# Mutating a minibinder against a DUF503 domain-containing protein

The target is a DUF503 domain-containing protein from an Acidobacteriota bacterium.

Target sequence: MRSRVVTFSFRTDVSGERQDQILNEIAGWKQIEGASHLNRDAKLGLLQRLCYAYVSHDADTDDVVRRLNEFPEIETASEPPRRHL

Starting binder: SNLDYDVAYDIGKGKMIIFMLHIIAFIARQVAAALGPLPYSKLEKRIEEIERELLKIAKEVREKYPDASPEELTKIILDRLDEYLIKLIEKLKQ

Co-folded model of the target and the binder:
Amino acid sequence: MRSRVVTFSFRTDVSGERQDQILNEIAGWKQIEGASHLNRDAKLGLLQRLCYAYVSHDADTDDVVRRLNEFPEIETASEPPRRHL
Amino acid sequence: SNLDYDVAYDIGKGKMIIFMLHIIAFIARQVAAALGPLPYSKLEKRIEEIERELLKIAKEVREKYPDASPEELTKIILDRLDEYLIKLIEKLKQ
Repeated sequence: MRSRVVTFSFRTDVSGERQDQILNEIAGWKQIEGASHLNRDAKLGLLQRLCYAYVSHDADTDDVVRRLNEFPEIETASEPPRRHL
Repeated sequence: SNLDYDVAYDIGKGKMIIFMLHIIAFIARQVAAALGPLPYSKLEKRIEEIERELLKIAKEVREKYPDASPEELTKIILDRLDEYLIKLIEKLKQ
């Protein structure tokens, strides 16, 4: 079953202010219930650029991932892989 | 049962656990990629090894702070993952 969370990362050359602008934009999508940095205060740069978004119950997660990947500022977006425990 | 795995965990914490599992898998993949090019089979092995260590950290935090809210646990876990990964990357790149 599909996750109701998608993850994405910003490219290294995108300022924090630009990242915040894009997150505000994404949070306004009807398909999105919220979007945020994973750990804005991370010391590791790659973690600082990681983000997540909650996908609305009725939305198509694949469409959200496609729209996220259309931003030139976003390096990658995907559903997290499913893991068995 | 036919339930999604987010229901297979403690309902009071289940959604946060599924979120954390997905995030940890994503982080492990990103970190493995950042450590440099590897043959495909070695890359997947490295991802799995990193993922197991991150899950161990998350489990230890949950056990140490049984009364913490999901939001508090998430904050603590993410801070510890950050610390661990900085050391791991330094060690493996040098």

All structures and binding effects here are computed predictions, and none is an experimental measurement.

## R29D

What does reversing a charge in the binder's first helix do? It gives a predicted gain. R29 has no lasting target contact, whereas D29 forms a salt bridge with target R83, so attraction probably replaces an unfavorable pairing of positive charges. The binder shifts, and its A25 backbone also hydrogen bonds to R83. This mutant becomes the parent sequence.

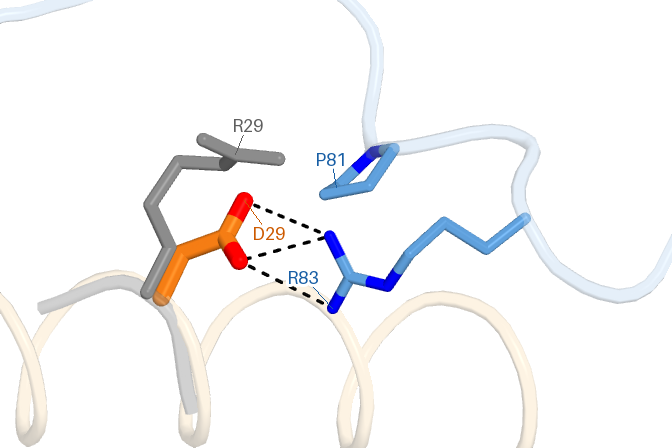
R29D near target P81 and R83, with the old side chain gray, the new one orange and target residues blue. These views use one predicted model apiece and draw its polar contacts as dashes; a bond that most other predictions lack is treated as absent in the text.

## L3V

Does a smaller hydrophobic residue in the binder's N-terminal loop matter? Computed binding is essentially unchanged. Neither leucine nor valine keeps hold of the target, and the parent sequence stays.

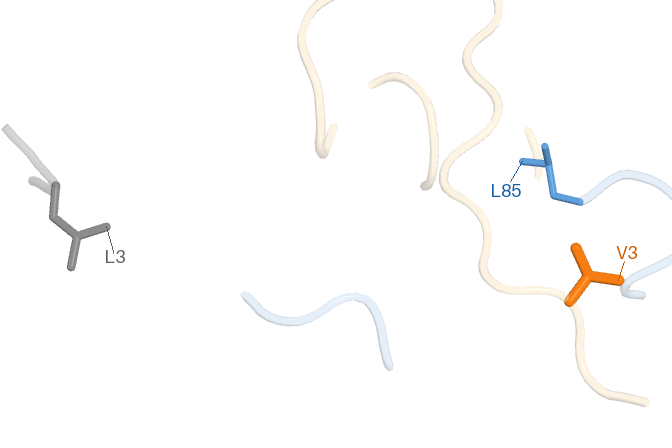
L3V with target L85, the old binder superimposed on the new pose.

## F26Q

How does a polar amide fare in place of an aromatic ring in the first helix? Computed binding goes up. F26 lies against target T7, F8, L38 and L50, while Q26 keeps T7 and reaches P81. Binder Q30 gains a hydrogen bond to target S9, and binder F19 picks up L38. The small hydroxyl-bearing residues on this target strand may suit a polar neighbor better than a bulky ring. F26Q joins R29D in the parent sequence.

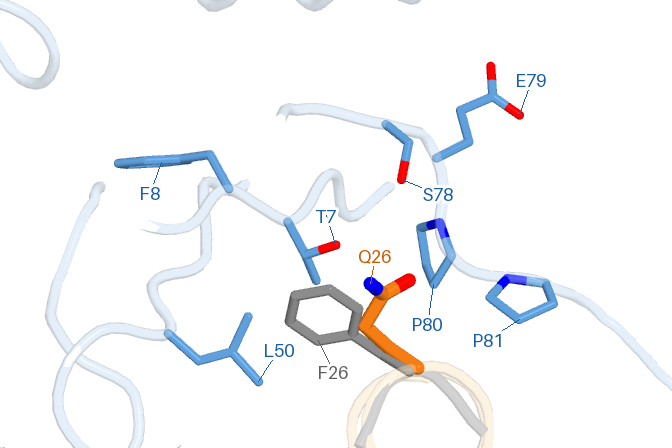
F26Q among target residues including T7, F8, L50 and P81.

## D82Y

Can tyrosine stand in for an aspartate in the third helix? The result is a large predicted loss. Binder D82 nestles against target A42, K43 and L47 and hydrogen bonds to the backbone of K43 and L44. With tyrosine, the binder cannot be placed reliably. The ring probably cannot reproduce the way a compact carboxylate grips this loop, and the mutation is dropped.

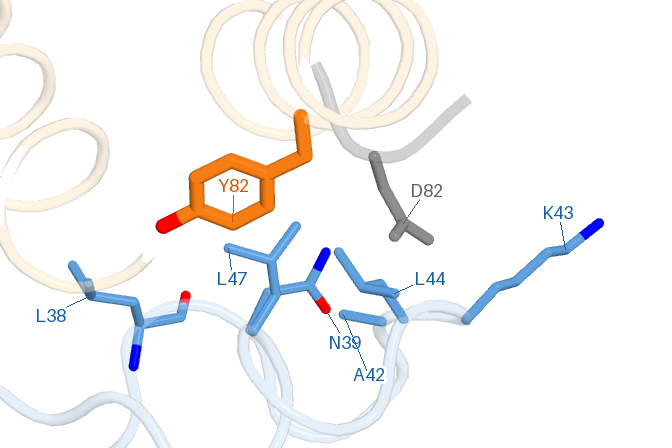
D82Y beside target A42, K43, L44 and L47.

## A34R

What comes of putting arginine late in the first helix? Computed binding goes down. Binder A34 only grazes target L46. R34 makes fuller contact with it but brings a positive charge close to target R49, and repulsion plausibly outweighs the added packing. The parent sequence keeps alanine.

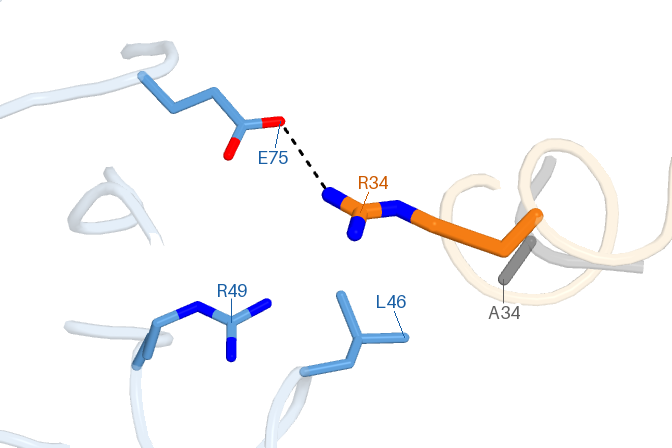
A34R near target L46, R49 and E75.

## L85R

And if arginine replaces a leucine in the third helix? Computed binding falls steeply. Binder L85 rests against target L44, while the mutant has no dependable modelled arrangement on the target. A long, charged side chain seems a poor substitute for a close hydrophobic fit, so leucine stays.

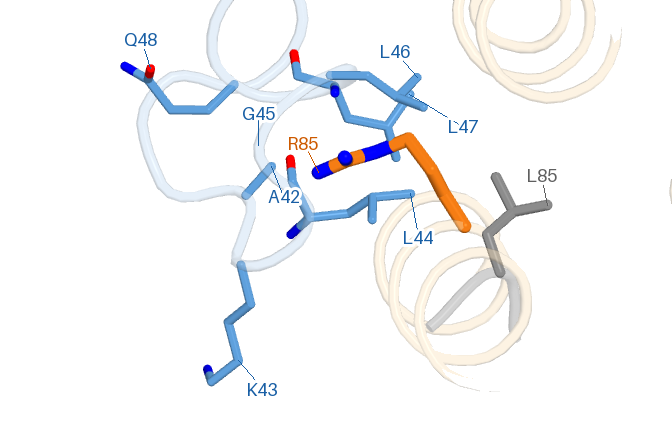
L85R near target L44 and L47, the mutant superimposed on the parent's pose.

## A25E

How does glutamate compare with alanine in the middle of the first helix? It brings a large predicted loss. Both touch target P81, but E25 lacks the backbone hydrogen bond that A25 makes to target R83, and binder D29 loses its salt bridge to that arginine. The longer side chain may disturb the close approach these bonds need. The mutant is set aside.

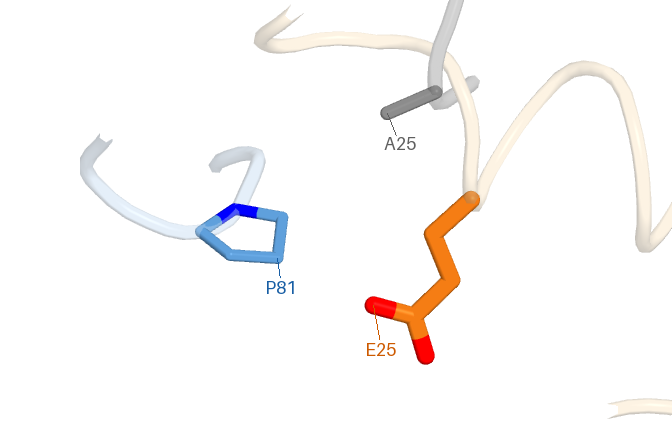
A25E with target P81, the old binder superimposed on the new pose.

## D82N

What happens when binder position 82 keeps its size but loses its charge? Computed binding drops sharply. N82 still meets target A42 and L47 and bonds to the L44 backbone, but its contact and backbone bond with K43 disappear. Binder D79 also loses its hydrogen bond to target N39. A carboxylate is probably better than an amide at accepting bonds from successive backbone NH groups. D82 is retained.

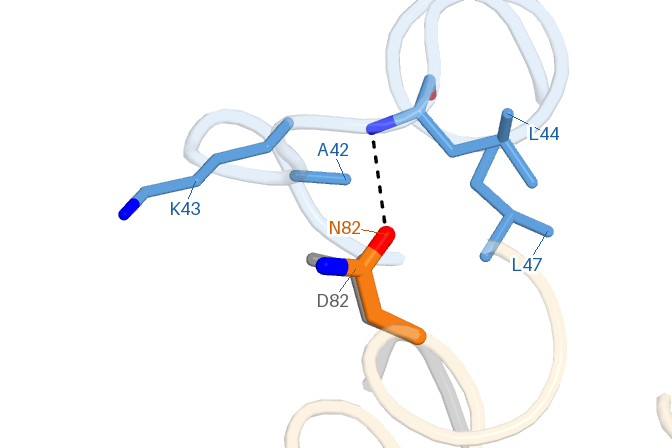
D82N alongside target A42, K43, L44 and L47.

## I23N

Does asparagine serve in place of an isoleucine in the first helix? A large predicted loss follows. Binder I23 leans on target L38, whereas N23 touches T7 instead. The binder's A25 backbone bond to target R83 and its Q26 contact with target P81 also go. Isoleucine's particular hydrophobic shape may help seat the helix, and it remains in the parent sequence.

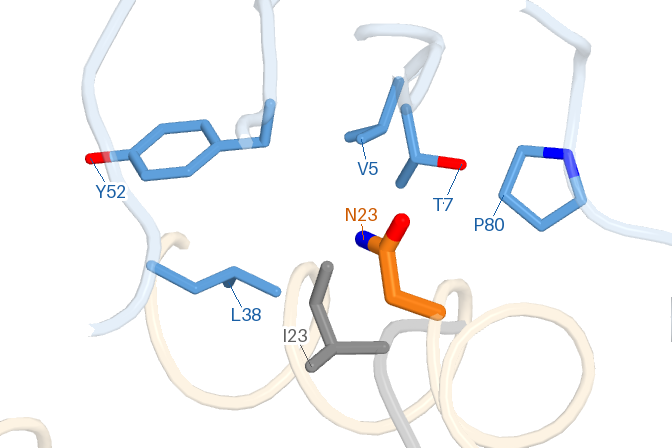
I23N among target V5, T7, L38, Y52 and P80.

## F19I

What if another ring in the first helix becomes isoleucine? Computed binding holds about level. Binder F19 touches target V5, L38, Y52 and Y54, yet I19 makes no persistent contact. New contacts elsewhere may compensate, including binder H22 with target R82 and binder I27 with target L38. A well-packed residue can thus be replaceable, though the parent sequence keeps F19.

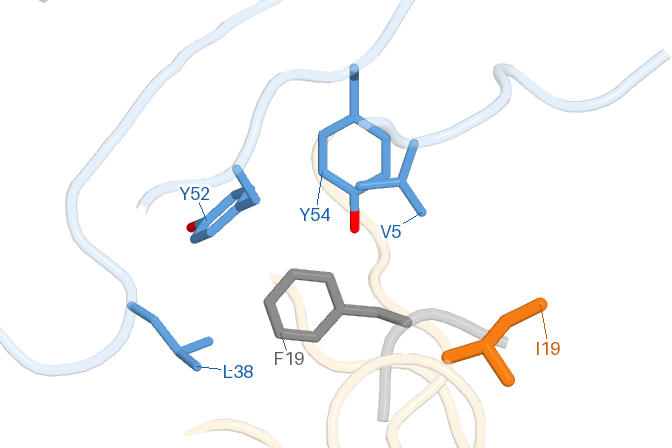
F19I near target V5, L38, Y52 and Y54.

## L85F

How does a larger hydrophobic residue do at binder position 85? Computed binding goes down a long way. F85 adds target L47 to the L44 contact that leucine makes, but neighboring binder I86 loses L44. The hydrogen bonds from binder A25 to target R83 and binder Q30 to target S9 also vanish. Taken with L85R, this suggests that leucine's size and shape matter, beyond being nonpolar. The mutation is discarded.

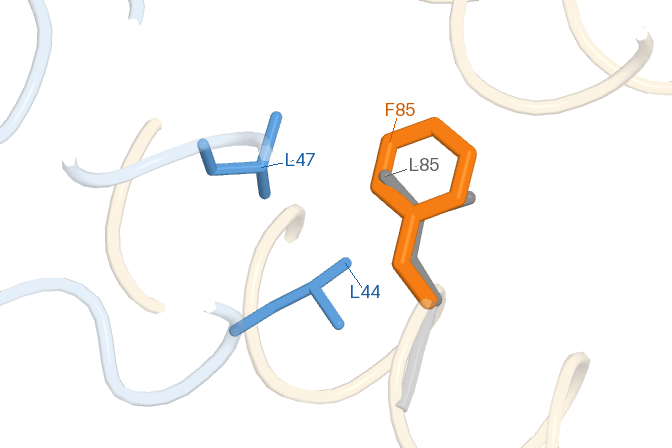
L85F beside target L44 and L47.

## D79E

Does lengthening an acidic side chain in the third helix make a difference? There is no clear predicted change. Binder D79 hydrogen bonds to target N39, which E79 merely brushes, so this bond appears to contribute little by itself. The parent sequence is unchanged.

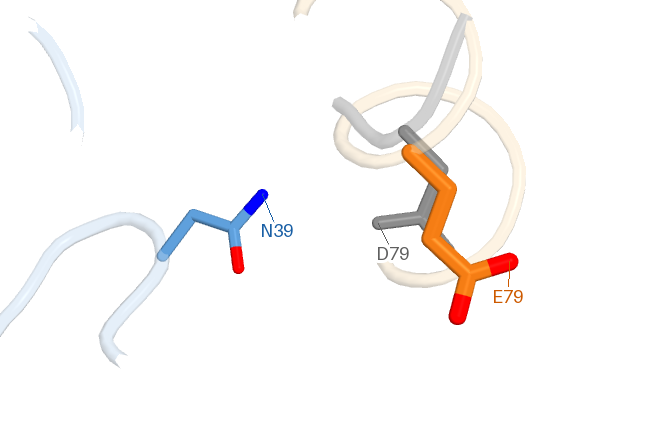
D79E next to target N39.

## D82P

What does proline do at binder position 82? It causes a large predicted loss. The complex can no longer be modelled with confidence. Proline has no side-chain acceptor for the backbone of target K43 and L44, and it may also distort the helix. Like tyrosine and asparagine, it removes the carboxylate, the likeliest common cause. Aspartate stays.

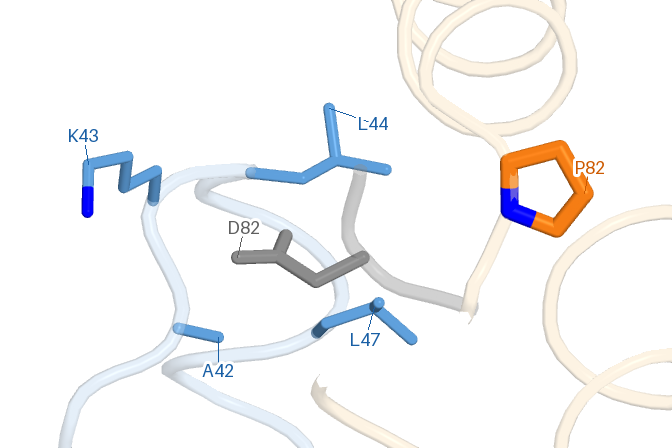
D82P near target A42, K43, L44 and L47, the mutant superimposed on the parent's pose.

## A25R

How does a positive charge fare at binder position 25? Computed binding is far lower. R25 keeps alanine's contact with target P81, but the binder shifts and both links to target R83 break: this position's backbone bond and the D29 salt bridge. Binder F19 also leaves target L38 and Y54. Since glutamate breaks the same R83 links, size is a likelier explanation than the sign of the charge. A25 is kept.

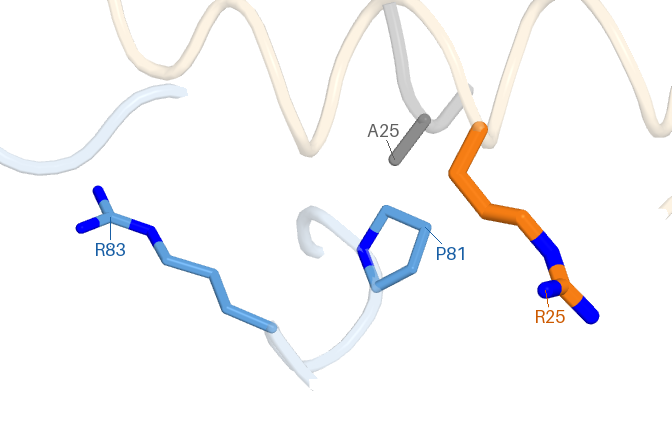
A25R with target P81 and R83.

## I23L

Can isoleucine's isomer take its place at binder position 23? The swap yields a large predicted loss. L23 touches target L38 just as I23 does, and the contacts do not explain the drop. Along with I23N, it hints that isoleucine's branching pattern matters here. The mutant is not carried forward.

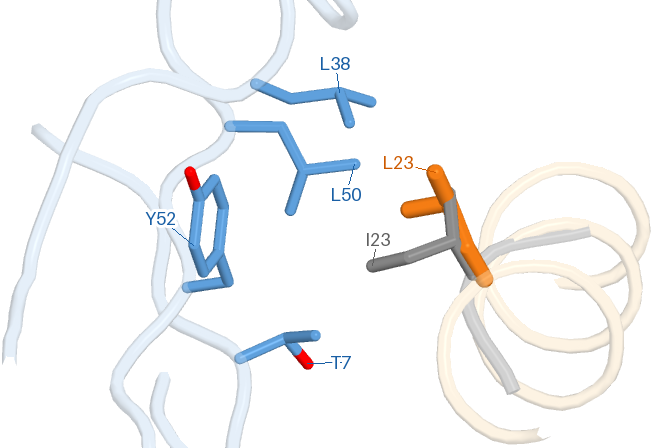
I23L among target T7, L38, L50 and Y52.

## H22L

What follows from exchanging a histidine in the first helix for leucine? The outcome is a predicted gain. Binder H22 touches only target P80, while L22 also reaches target V5, R82 and L85. Nearby, binder I18 meets target L85 and binder L21 meets target H84, although binder F19 gives up V5. Leucine probably fits this largely nonpolar patch, between a strand and the C-terminal tail, better than a polar ring does. H22L enters the parent sequence.

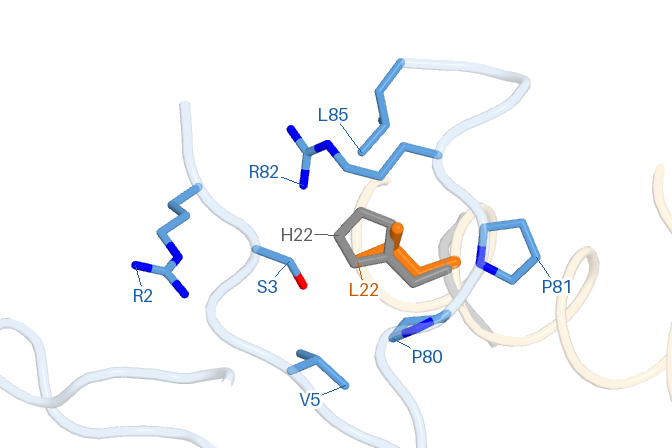
H22L among target residues including V5, P80, R82 and L85.

## L3V with L22 in place

Does valine at binder position 3 behave differently in the updated parent sequence? Again, computed binding hardly moves. Neither side chain engages the target consistently, and L3 stays.

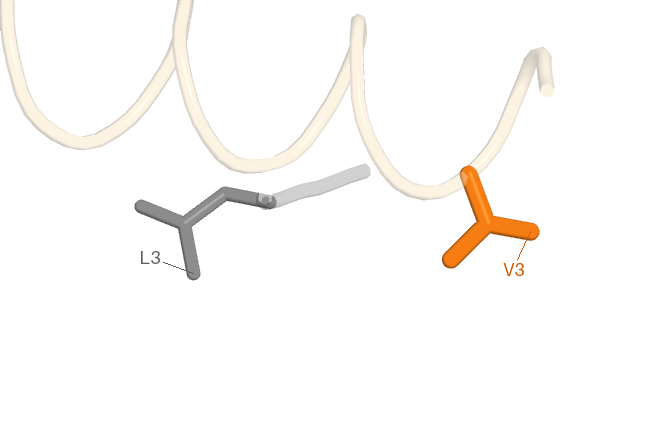
L3V, the old binder superimposed on the new pose, with no target residue near enough to draw.

## N2D

What about adding a negative charge to the same binder loop? The predicted effect is neutral. Neither N2 nor D2 has a stable target partner, so the charge has no evident role in the interface. The parent sequence stands.

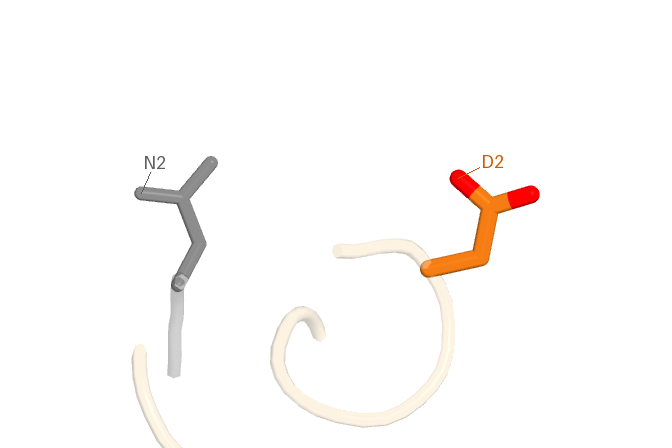
N2D, the old binder superimposed on the new pose, with no target residue in range.

## The resulting binder

The best design combines R29D, F26Q and H22L, for a large predicted gain over the starting binder.

Final sequence: SNLDYDVAYDIGKGKMIIFMLLIIAQIADQVAAALGPLPYSKLEKRIEEIERELLKIAKEVREKYPDASPEELTKIILDRLDEYLIKLIEKLKQ

Its interface is modelled with confidence. Binder Q26 hydrogen bonds to target T7, and the second helix contributes through E51, which forms a salt bridge with target R83 and a hydrogen bond with H84. Binder K75 pairs with target D41.

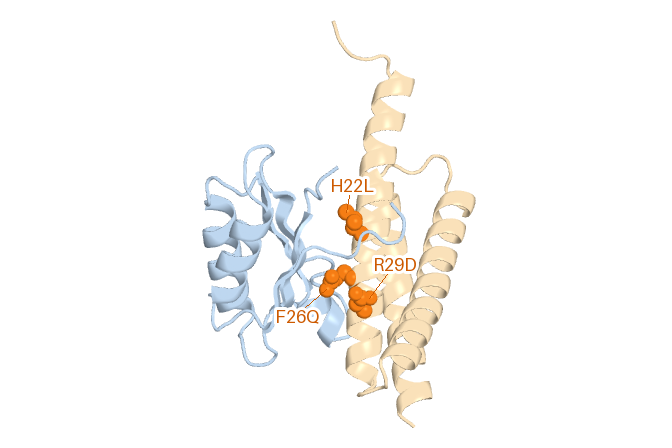
The whole final complex, with the target pale blue, the binder pale orange and side chains that differ from the start as orange spheres.

## What this target wants from a binder

The predictions favor a first helix that matches the target's strands and tail patch by patch. Binder position 22 benefits from leucine against target V5, P80, R82 and L85, and position 23 prefers isoleucine beside target L38. Position 26 does better with polar glutamine at target T7 than with phenylalanine. A small alanine at 25 and an acidic residue at 29 together engage target R83.

On the third helix, the predictions favor aspartate at binder position 82, bonded to the backbone of target K43 and L44, and leucine at 85 against target L44. Binder positions 2, 3, 19 and 79 tolerate the substitutions tried.

The computed results argue against long side chains at binder position 25, positive charge near target R83 or R49, and removing the carboxylate at binder position 82. Even hydrophobic swaps at binder positions 23 and 85 carry large predicted losses, so keeping or adding contacts is not enough to make a design better.